Minibinder replacements against the ascorbate-specific PTS system EIIA component

The target was the ascorbate-specific PTS system EIIA component from Gammaproteobacteria.

Target sequence: MTIKELLIEADAIQVGVVESDWQRVIKLAARPLEAKGFISTEYSQAVIDNTLNHGAYYVFDEGIAIPHARPECGVRRNCFSLVVLEKPIPFADSEKADIVIMFGARDSNAHIEEGIRSIVALLDNNDTMAKLRMARSREEVVALL

Starting binder sequence: MSEEERNRRLYAEAQALFREVLARPGNGSEKQMLLSVAVMVRERAKAGRDPSRLRARLERAIRAAQ

Folding the sequences together gives this model.
């Protein structure tokens, strides 16, 4: 299944989000995945702890954050959740991001590699990034992807 | 050197860094962090985007993990 299909399956597309606390953003991104049983309730805290321990290494140019943790921290299915923030925020002491794609990779380092590759391939288009930032509904995002 | 040749070289160098990190013992969260950054460097090079900032970050993180 594509990243688009997985986002739709999880009902995990949230736009126009107003939140300045990166820990709350991670919890918010996790919520639809928890509701579907794709991740355990412990996974979002594991992502937060991973960020506190290692810094927000998953935040990079273009304002993209890709929060994730180890598969054994509660991933039950390969899954993605997209949150588009109204305003860019730092994750811990990072540069700011407004496009947040959390993922859960089920098994191994190869699945973490695949998750990141899929996200980069999806967002390797400045036009797509600009349109995501302007989207006001889930339906607009689905049309873009 | 053509742009395509340069991109192939940058990808190959990024892939070598990825393999170096993958070969490290264990599967802890530090290795996961290093692998994640290495994938981002590689994928940026594959896309024809300049990976140098991310690569420098990765190299610093590898040294700090000694």
């Amino acid at each position: 299944m594509t990243i688009k299909e997985l986002l739709i399956e999880a009902d995990a597309i949230q736009v126009g989000v107003v939140e300045s606390d990166w820990q709350r953003v991670i919890k918010l991104a996790a919520r639809p995945l928890e509701a579907k049983g794709f991740i355990s309730t412990e996974y979002s805290q594991a992502v937060i702890d991973n960020t506190l321990n290692h810094g927000a290494y998953y935040v990079f140019d273009e304002g993209i954050a890709i929060p994730h943790a180890r598969p054994e921290c509660g991933v039950r299915r390969n899954c993605f959740s997209l949150v588009v923030l109204e305003k860019p925020i730092p994750f811990a002491d990072s540069e700011k991001a407004d496009i947040v794609i959390m993922f859960g990779a089920r098994d191994s380092n190869a699945h973490i590699e695949e998750g990141i590759r899929s996200i980069v391939a999806l967002l390797d288009n400045n036009d797509t990034m600009a349109k995501l930032r302007m989207a006001r509904s889930r339906e607009e995002v689905v049309a873009l992807l | 050197m053509s742009e395509e040749e340069r991109n192939r070289r940058l990808y190959a160098e990024a892939q070598a860094l990825f393999r170096e990190v993958l070969a490290r013992p264990g599967n802890g969260s530090e290795k996961q962090m290093l692998l994640s950054v290495a994938v981002m460097v590689r994928e940026r090079a594959k896309a024809g985007r300049d990976p140098s900032r991310l690569r420098a970050r990765l190299e610093r993180a590898i040294r700090a993990a000694q």

All structures and effects on binding described here were computed, and none was measured in an experiment.

The first candidate, Ser29Gln/Glu30Leu, ranked far lower than the starting binder. In the binder's second helix, Ser29 had hydrogen-bonded to target His54, and Glu30 had rested against the same residue. Gln29 lay against target Asn50 and His54 without that bond, while Leu30 made no lasting contact. Either loss could have mattered.

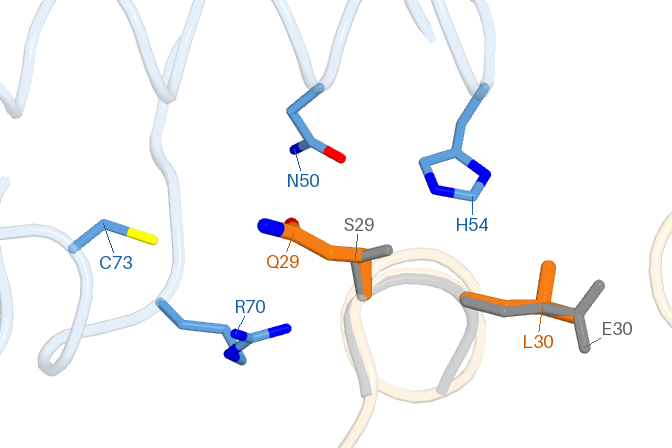
Ser29Gln/Glu30Leu near target Asn50 and His54, with old side chains in gray, new ones in orange and target residues in blue. Each close-up shows one of several predicted models, with close polar atoms joined by dashes; some don't hold up in repeat predictions, and the text doesn't count them.

Gly28Asp left the ranking about the same, and the parent sequence was kept. This binder loop position only grazed target Arg70 before and after, and the added carboxylate formed no salt bridge with it.

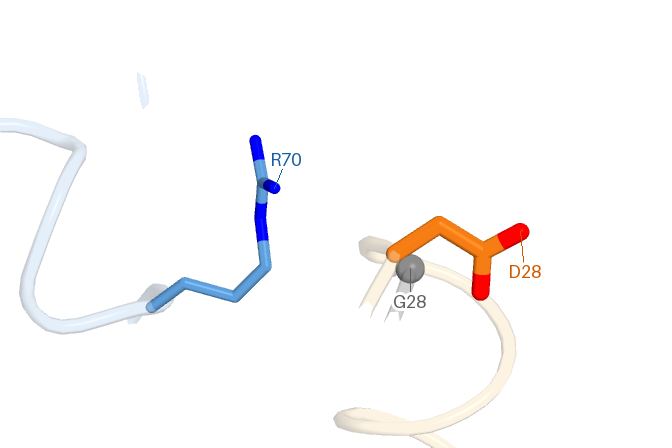
Gly28Asp beside target Arg70.

Ser29Tyr was predicted to destabilize the complex. The ring reached target Asn50, His54 and Tyr57, but the hydrogen bond to His54 disappeared, as did the contact from binder Glu30. Broader packing apparently could not make up for a small, well-placed hydroxyl.

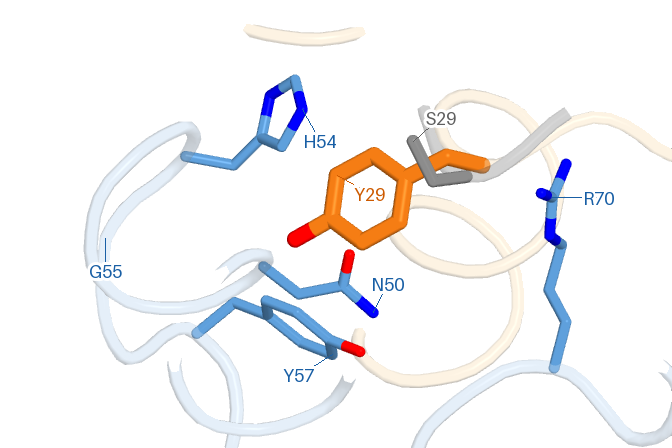
Ser29Tyr with target Asn50, His54 and Tyr57.

With Phe18Trp, the ranking hardly moved and the parent sequence stayed. Both rings, projecting from the binder's first helix, leaned on target Glu113, so the larger one found no new partner.

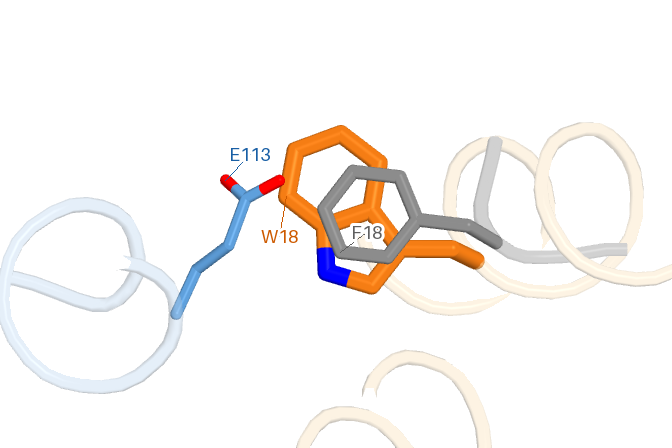
Phe18Trp beside target Glu113.

Arg42His/Leu54Glu ranked lower. Arg42, in the binder's second helix, had formed a salt bridge with target Glu113, whereas the shorter His42 merely brushed target Arg117. In the third helix, Glu54 packed against target Phe60 but brought negative charge close to target Glu62. The lost bridge and the new repulsion were both plausible costs.

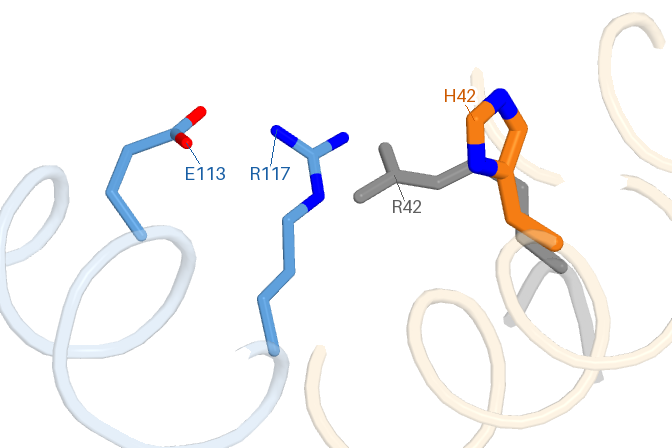
Arg42His with target Glu113 and Arg117.

The candidate Ser36Arg/Arg53Leu ranked far lower and could not be placed reliably on the target. Binder Ser36 had sat against target Tyr57 and hydrogen-bonded to target His68, in a spot that may be too tight for arginine. Leucine also lacked the charge behind binder Arg53's salt bridges to target Asp61 and Glu95.

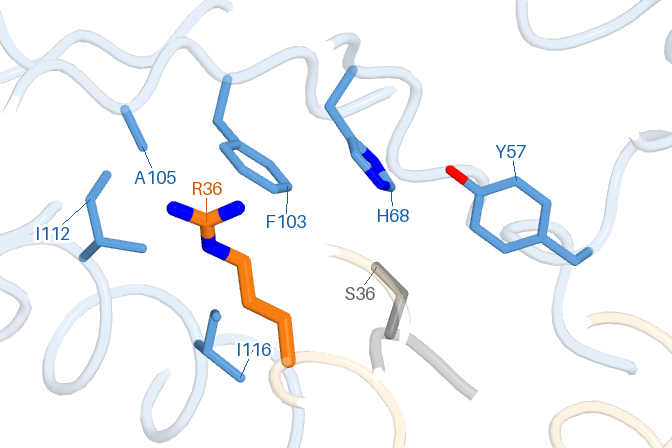
Ser36Arg among target Tyr57, His68, Ile112 and Ile116.

Val39Thr was predicted to stabilize the complex and became the parent sequence. In the middle of the second helix, valine had touched target Glu113 and Ile116; threonine touched Ile112 and Ile116. Binder Phe18 also moved onto Ile112, and binder Gln32 gained a hydrogen bond to the backbone of target Arg70, while contacts with target Asn109 were lost. Threonine has nearly the shape of valine and its hydroxyl showed no bond to the target, so the benefit may have come from this resettling.

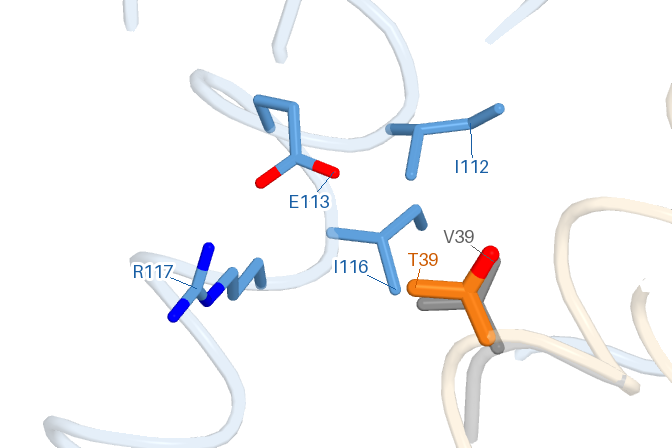
Val39Thr with target Ile112, Glu113 and Ile116.

Met40Asp was predicted to destabilize the complex severely, leaving no dependable binding geometry. Binder Met40 had extended from the second helix to target Tyr58, Phe60 and Ile116. A short, charged side chain would probably leave this hydrophobic patch unfilled and be costly to strip of water.

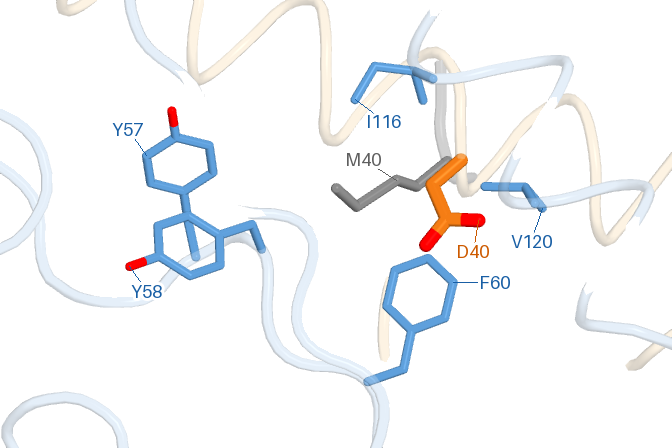
Met40Asp, laid onto the parent's pose, with target Tyr58, Phe60 and Ile116.

Phe18Tyr ranked about level with the parent sequence and was not adopted. The ring left target Ile112 to pack against and hydrogen-bond with target Glu113. Meanwhile, binder Gln32 traded its bonds to the backbone of target Ala69 and Arg70 for bonds to target Asn50, Tyr57 and His68. The gains and losses seemed to cancel.

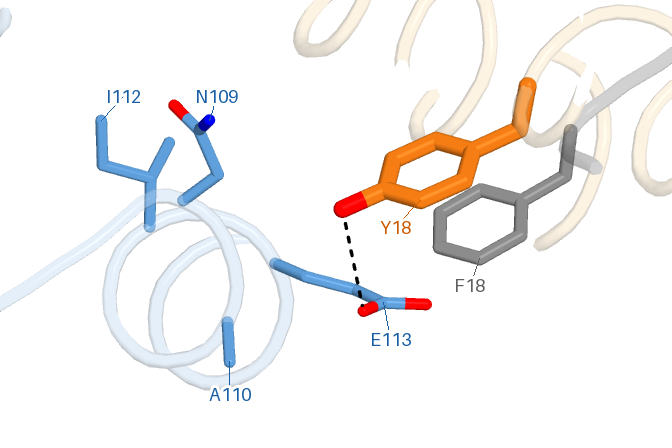
Phe18Tyr with target Ile112 and Glu113.

Met33Ala made little difference to the ranking, so methionine stayed. Alanine in this second-helix position still touched target His54 and Tyr57, suggesting that the long side chain was dispensable. Binder Phe18 and Gln32 again switched partners.

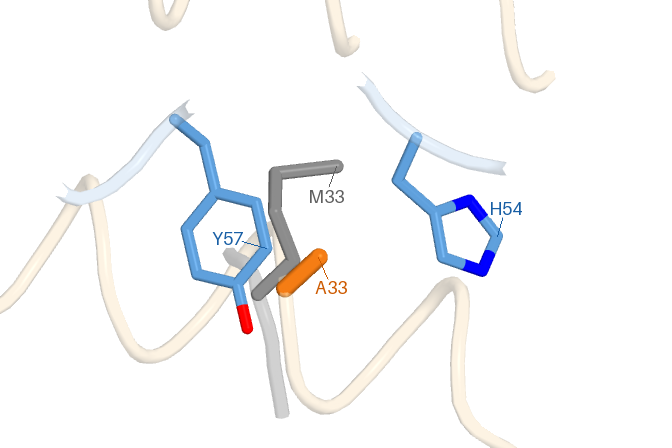
Met33Ala against target His54 and Tyr57.

For Arg53Asp/Arg57Lys, predicted stability was essentially unchanged, and the parent sequence was retained. In the binder's third helix, Arg53 had formed a salt bridge with target Asp61, and Arg57 had hydrogen-bonded to the backbone of target Tyr57 and Val59. Neither new residue held a contact. The old interactions perhaps contributed little because water competes well for such polar groups.

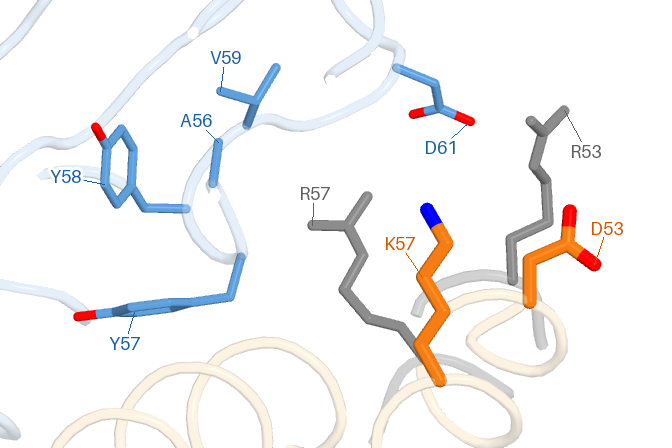
Arg53Asp/Arg57Lys near target Tyr57, Val59 and Asp61.

Met33Trp/Arg53His ranked far lower. Binder Trp33 still lay against target His54 and Tyr57, but the binder shifted, and its Ser29 and Glu30 lost their hold on His54. Binder His53 gave up the salt bridge to target Asp61. Since the previous candidate had tolerated losing that bridge, the bulky tryptophan was the likelier cause.

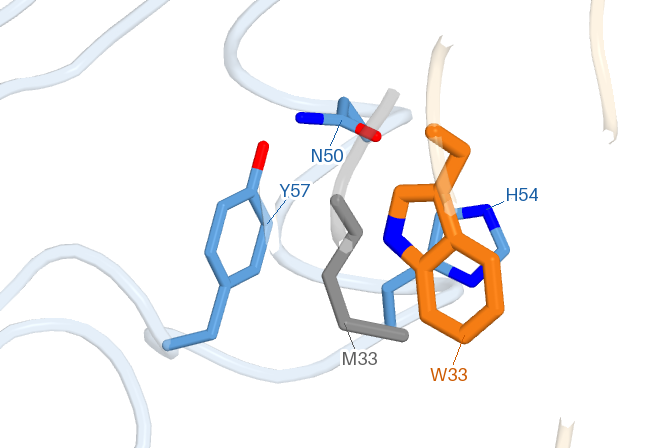
Met33Trp with target His54 and Tyr57.

Asn27Trp ranked far lower, with no trustworthy placement of the binder. Asn27, in the loop before the binder's second helix, had only skimmed target Arg70, so lost contacts did not explain the drop. The large ring may have crowded the interface or disturbed the loop.

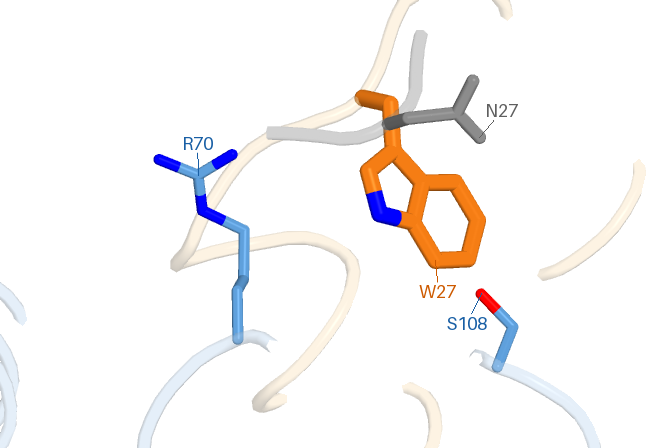
Asn27Trp, laid onto the parent's pose, near target Arg70 and Ser108.

Leu22Met/Val37Leu ranked higher and was carried forward. In the binder's first helix, Met22 just reached target Ile112, where leucine had made no stable contact. In the second, Leu37 packed against target Tyr57 as valine had, and binder Arg49 gained a hydrogen bond to target Asn126. Leucine's longer reach and greater preference for helices may have helped, but neither replacement was tried alone.

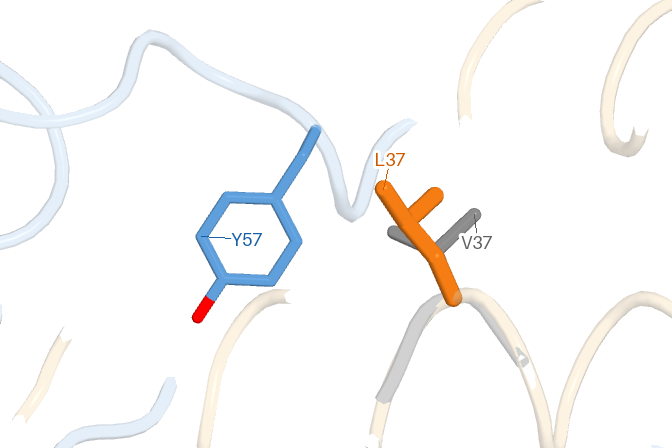
Val37Leu against target Tyr57.

Glu43Leu/Leu54Met was predicted to destabilize the complex. Binder Glu43, in the second helix, had packed against target Arg117 and Val120 and formed a salt bridge with the arginine. Leu43 touched target Ile116 and Arg117 but could not pair with the charge. Binder Met54 kept leucine's contact with target Phe60, making the missing salt bridge the more evident suspect.

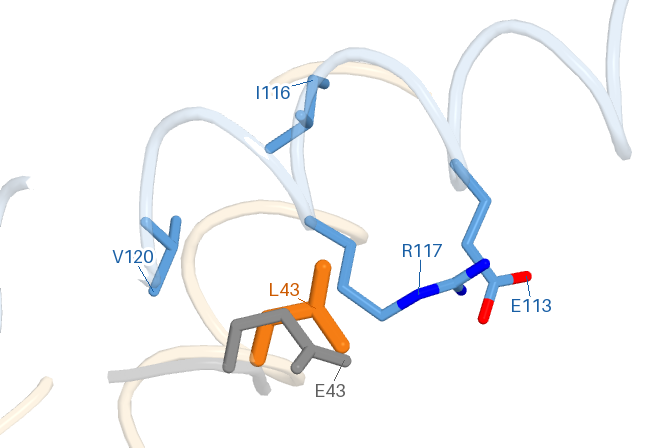
Glu43Leu with target Ile116, Arg117 and Val120.

Arg49Val ranked higher and entered the parent sequence. From the loop between the binder's second and third helices, arginine had hydrogen-bonded to target Asn126 and the backbone of target Asp124. Valine scarcely touched Asp124, but binder Arg44 now packed against target Leu123. Removing a long, flexible side chain may have let this neighbor settle, though the contacts gave only a partial explanation.

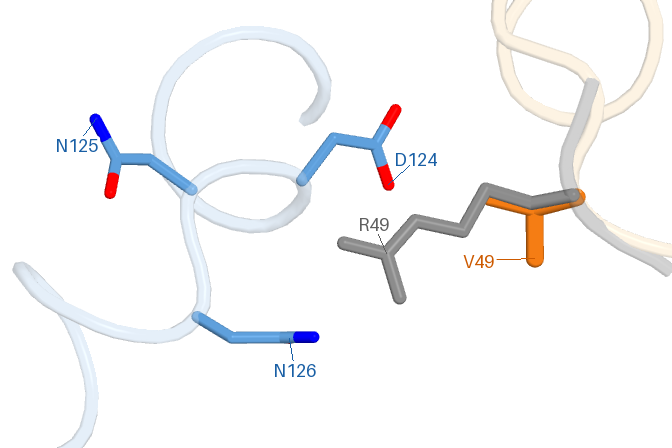
Arg49Val near target Asp124 and Asn126.

Ser29Ala/Val41Phe ranked lower. Binder Ala29 touched target His54 but could not hydrogen-bond to it, and binder position 41 had no persistent target contact as either residue. Binder Met33 and Leu37 also lost packing against target His54 and Tyr57, respectively. Every replacement of Ser29 had removed its hydrogen bond and accompanied a drop, although an indirect effect of Phe41 remained possible.

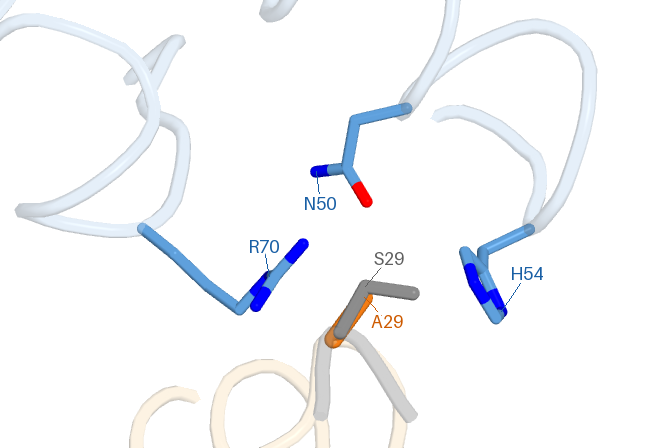
Ser29Ala near target Asn50, His54 and Arg70.

A large destabilization of the complex was predicted for Gln32Val/Met33Glu. Binder Gln32 had hydrogen-bonded to the backbone of target Ala69 and Arg70, whereas Val32 could only pack against target Arg70 and Ile112. Binder Glu33 gained a hydrogen bond to target His54 but set a charge against target Tyr57, and binder Ser36 lost its bond to target His111. Losing the amide and adding the charge could both have contributed.

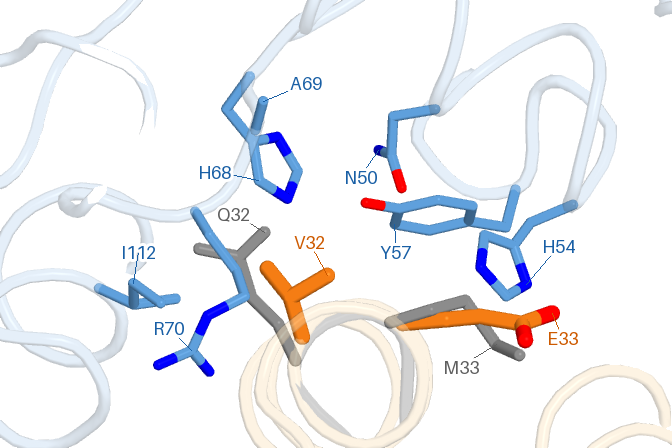
Gln32Val/Met33Glu with target His54, Tyr57, Ala69, Arg70 and Ile112.

Leu35Arg/Arg53Glu ranked far lower, and the binder adopted a different pose. Leu35, in its second helix, had covered target Ile112; Arg35 instead hydrogen-bonded to target Ser108 and formed a salt bridge with target Glu113. Binder Glu53 sat near the like charges of target Asp61 and Glu62. Aspartate had been tolerated at that position alongside Lys57, so the lost hydrophobic contact may have mattered more, though the longer glutamate could have added repulsion.

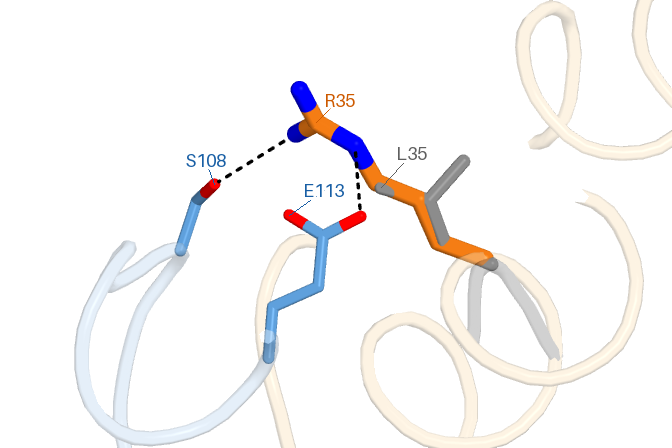
Leu35Arg near target Ser108 and Glu113, with the old binder laid onto the new pose.

The best design overall carried Leu22Met/Val37Leu/Val39Thr/Arg49Val. It ranked far higher than the starting binder, and its interface was predicted with confidence.

Final binder sequence: MSEEERNRRLYAEAQALFREVMARPGNGSEKQMLLSLATMVRERAKAGVDPSRLRARLERAIRAAQ

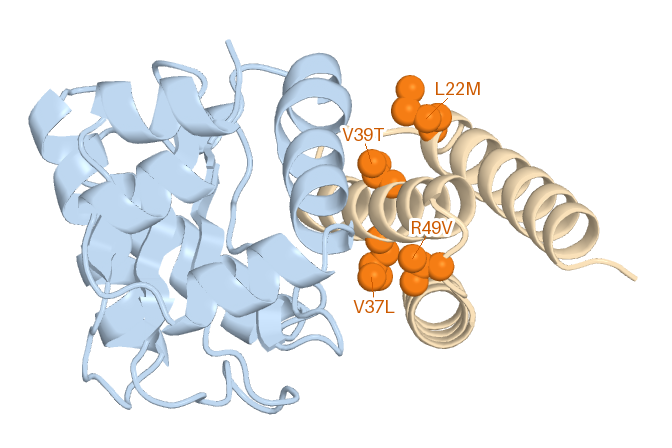
The whole final complex, with the target in pale blue, the binder in pale orange and the side chains that differ from the start as orange spheres.

The predictions favored an interface carried by the binder's second helix. Its hydrophobic contacts came from Met40 on target Tyr58 and Phe60, Leu35 on target Ile112 and Leu37 on target Tyr57, with threonine preferred over valine at binder position 39, against target Ile112 and Ile116. The favored polar residues were Ser29 for target His54, Gln32 for the target backbone at Ala69 and Arg70, and a small Ser36 for target His68 and His111. Binder Arg42 and Glu43 complemented target Glu113 and Arg117. Apart from positions 29, 39 and 40, this evidence came from paired replacements.

Elsewhere, the predictions preferred valine to arginine at binder position 49 and tolerated other aromatic rings at 18, aspartate at 28, alanine at 33 and loss of the arginine contacts at 53 and 57. They argued against aspartate at 40, tryptophan at 27 and removing the hydroxyl of Ser29, and less conclusively against bulk at 33 or 36 and charge at 33 or 35.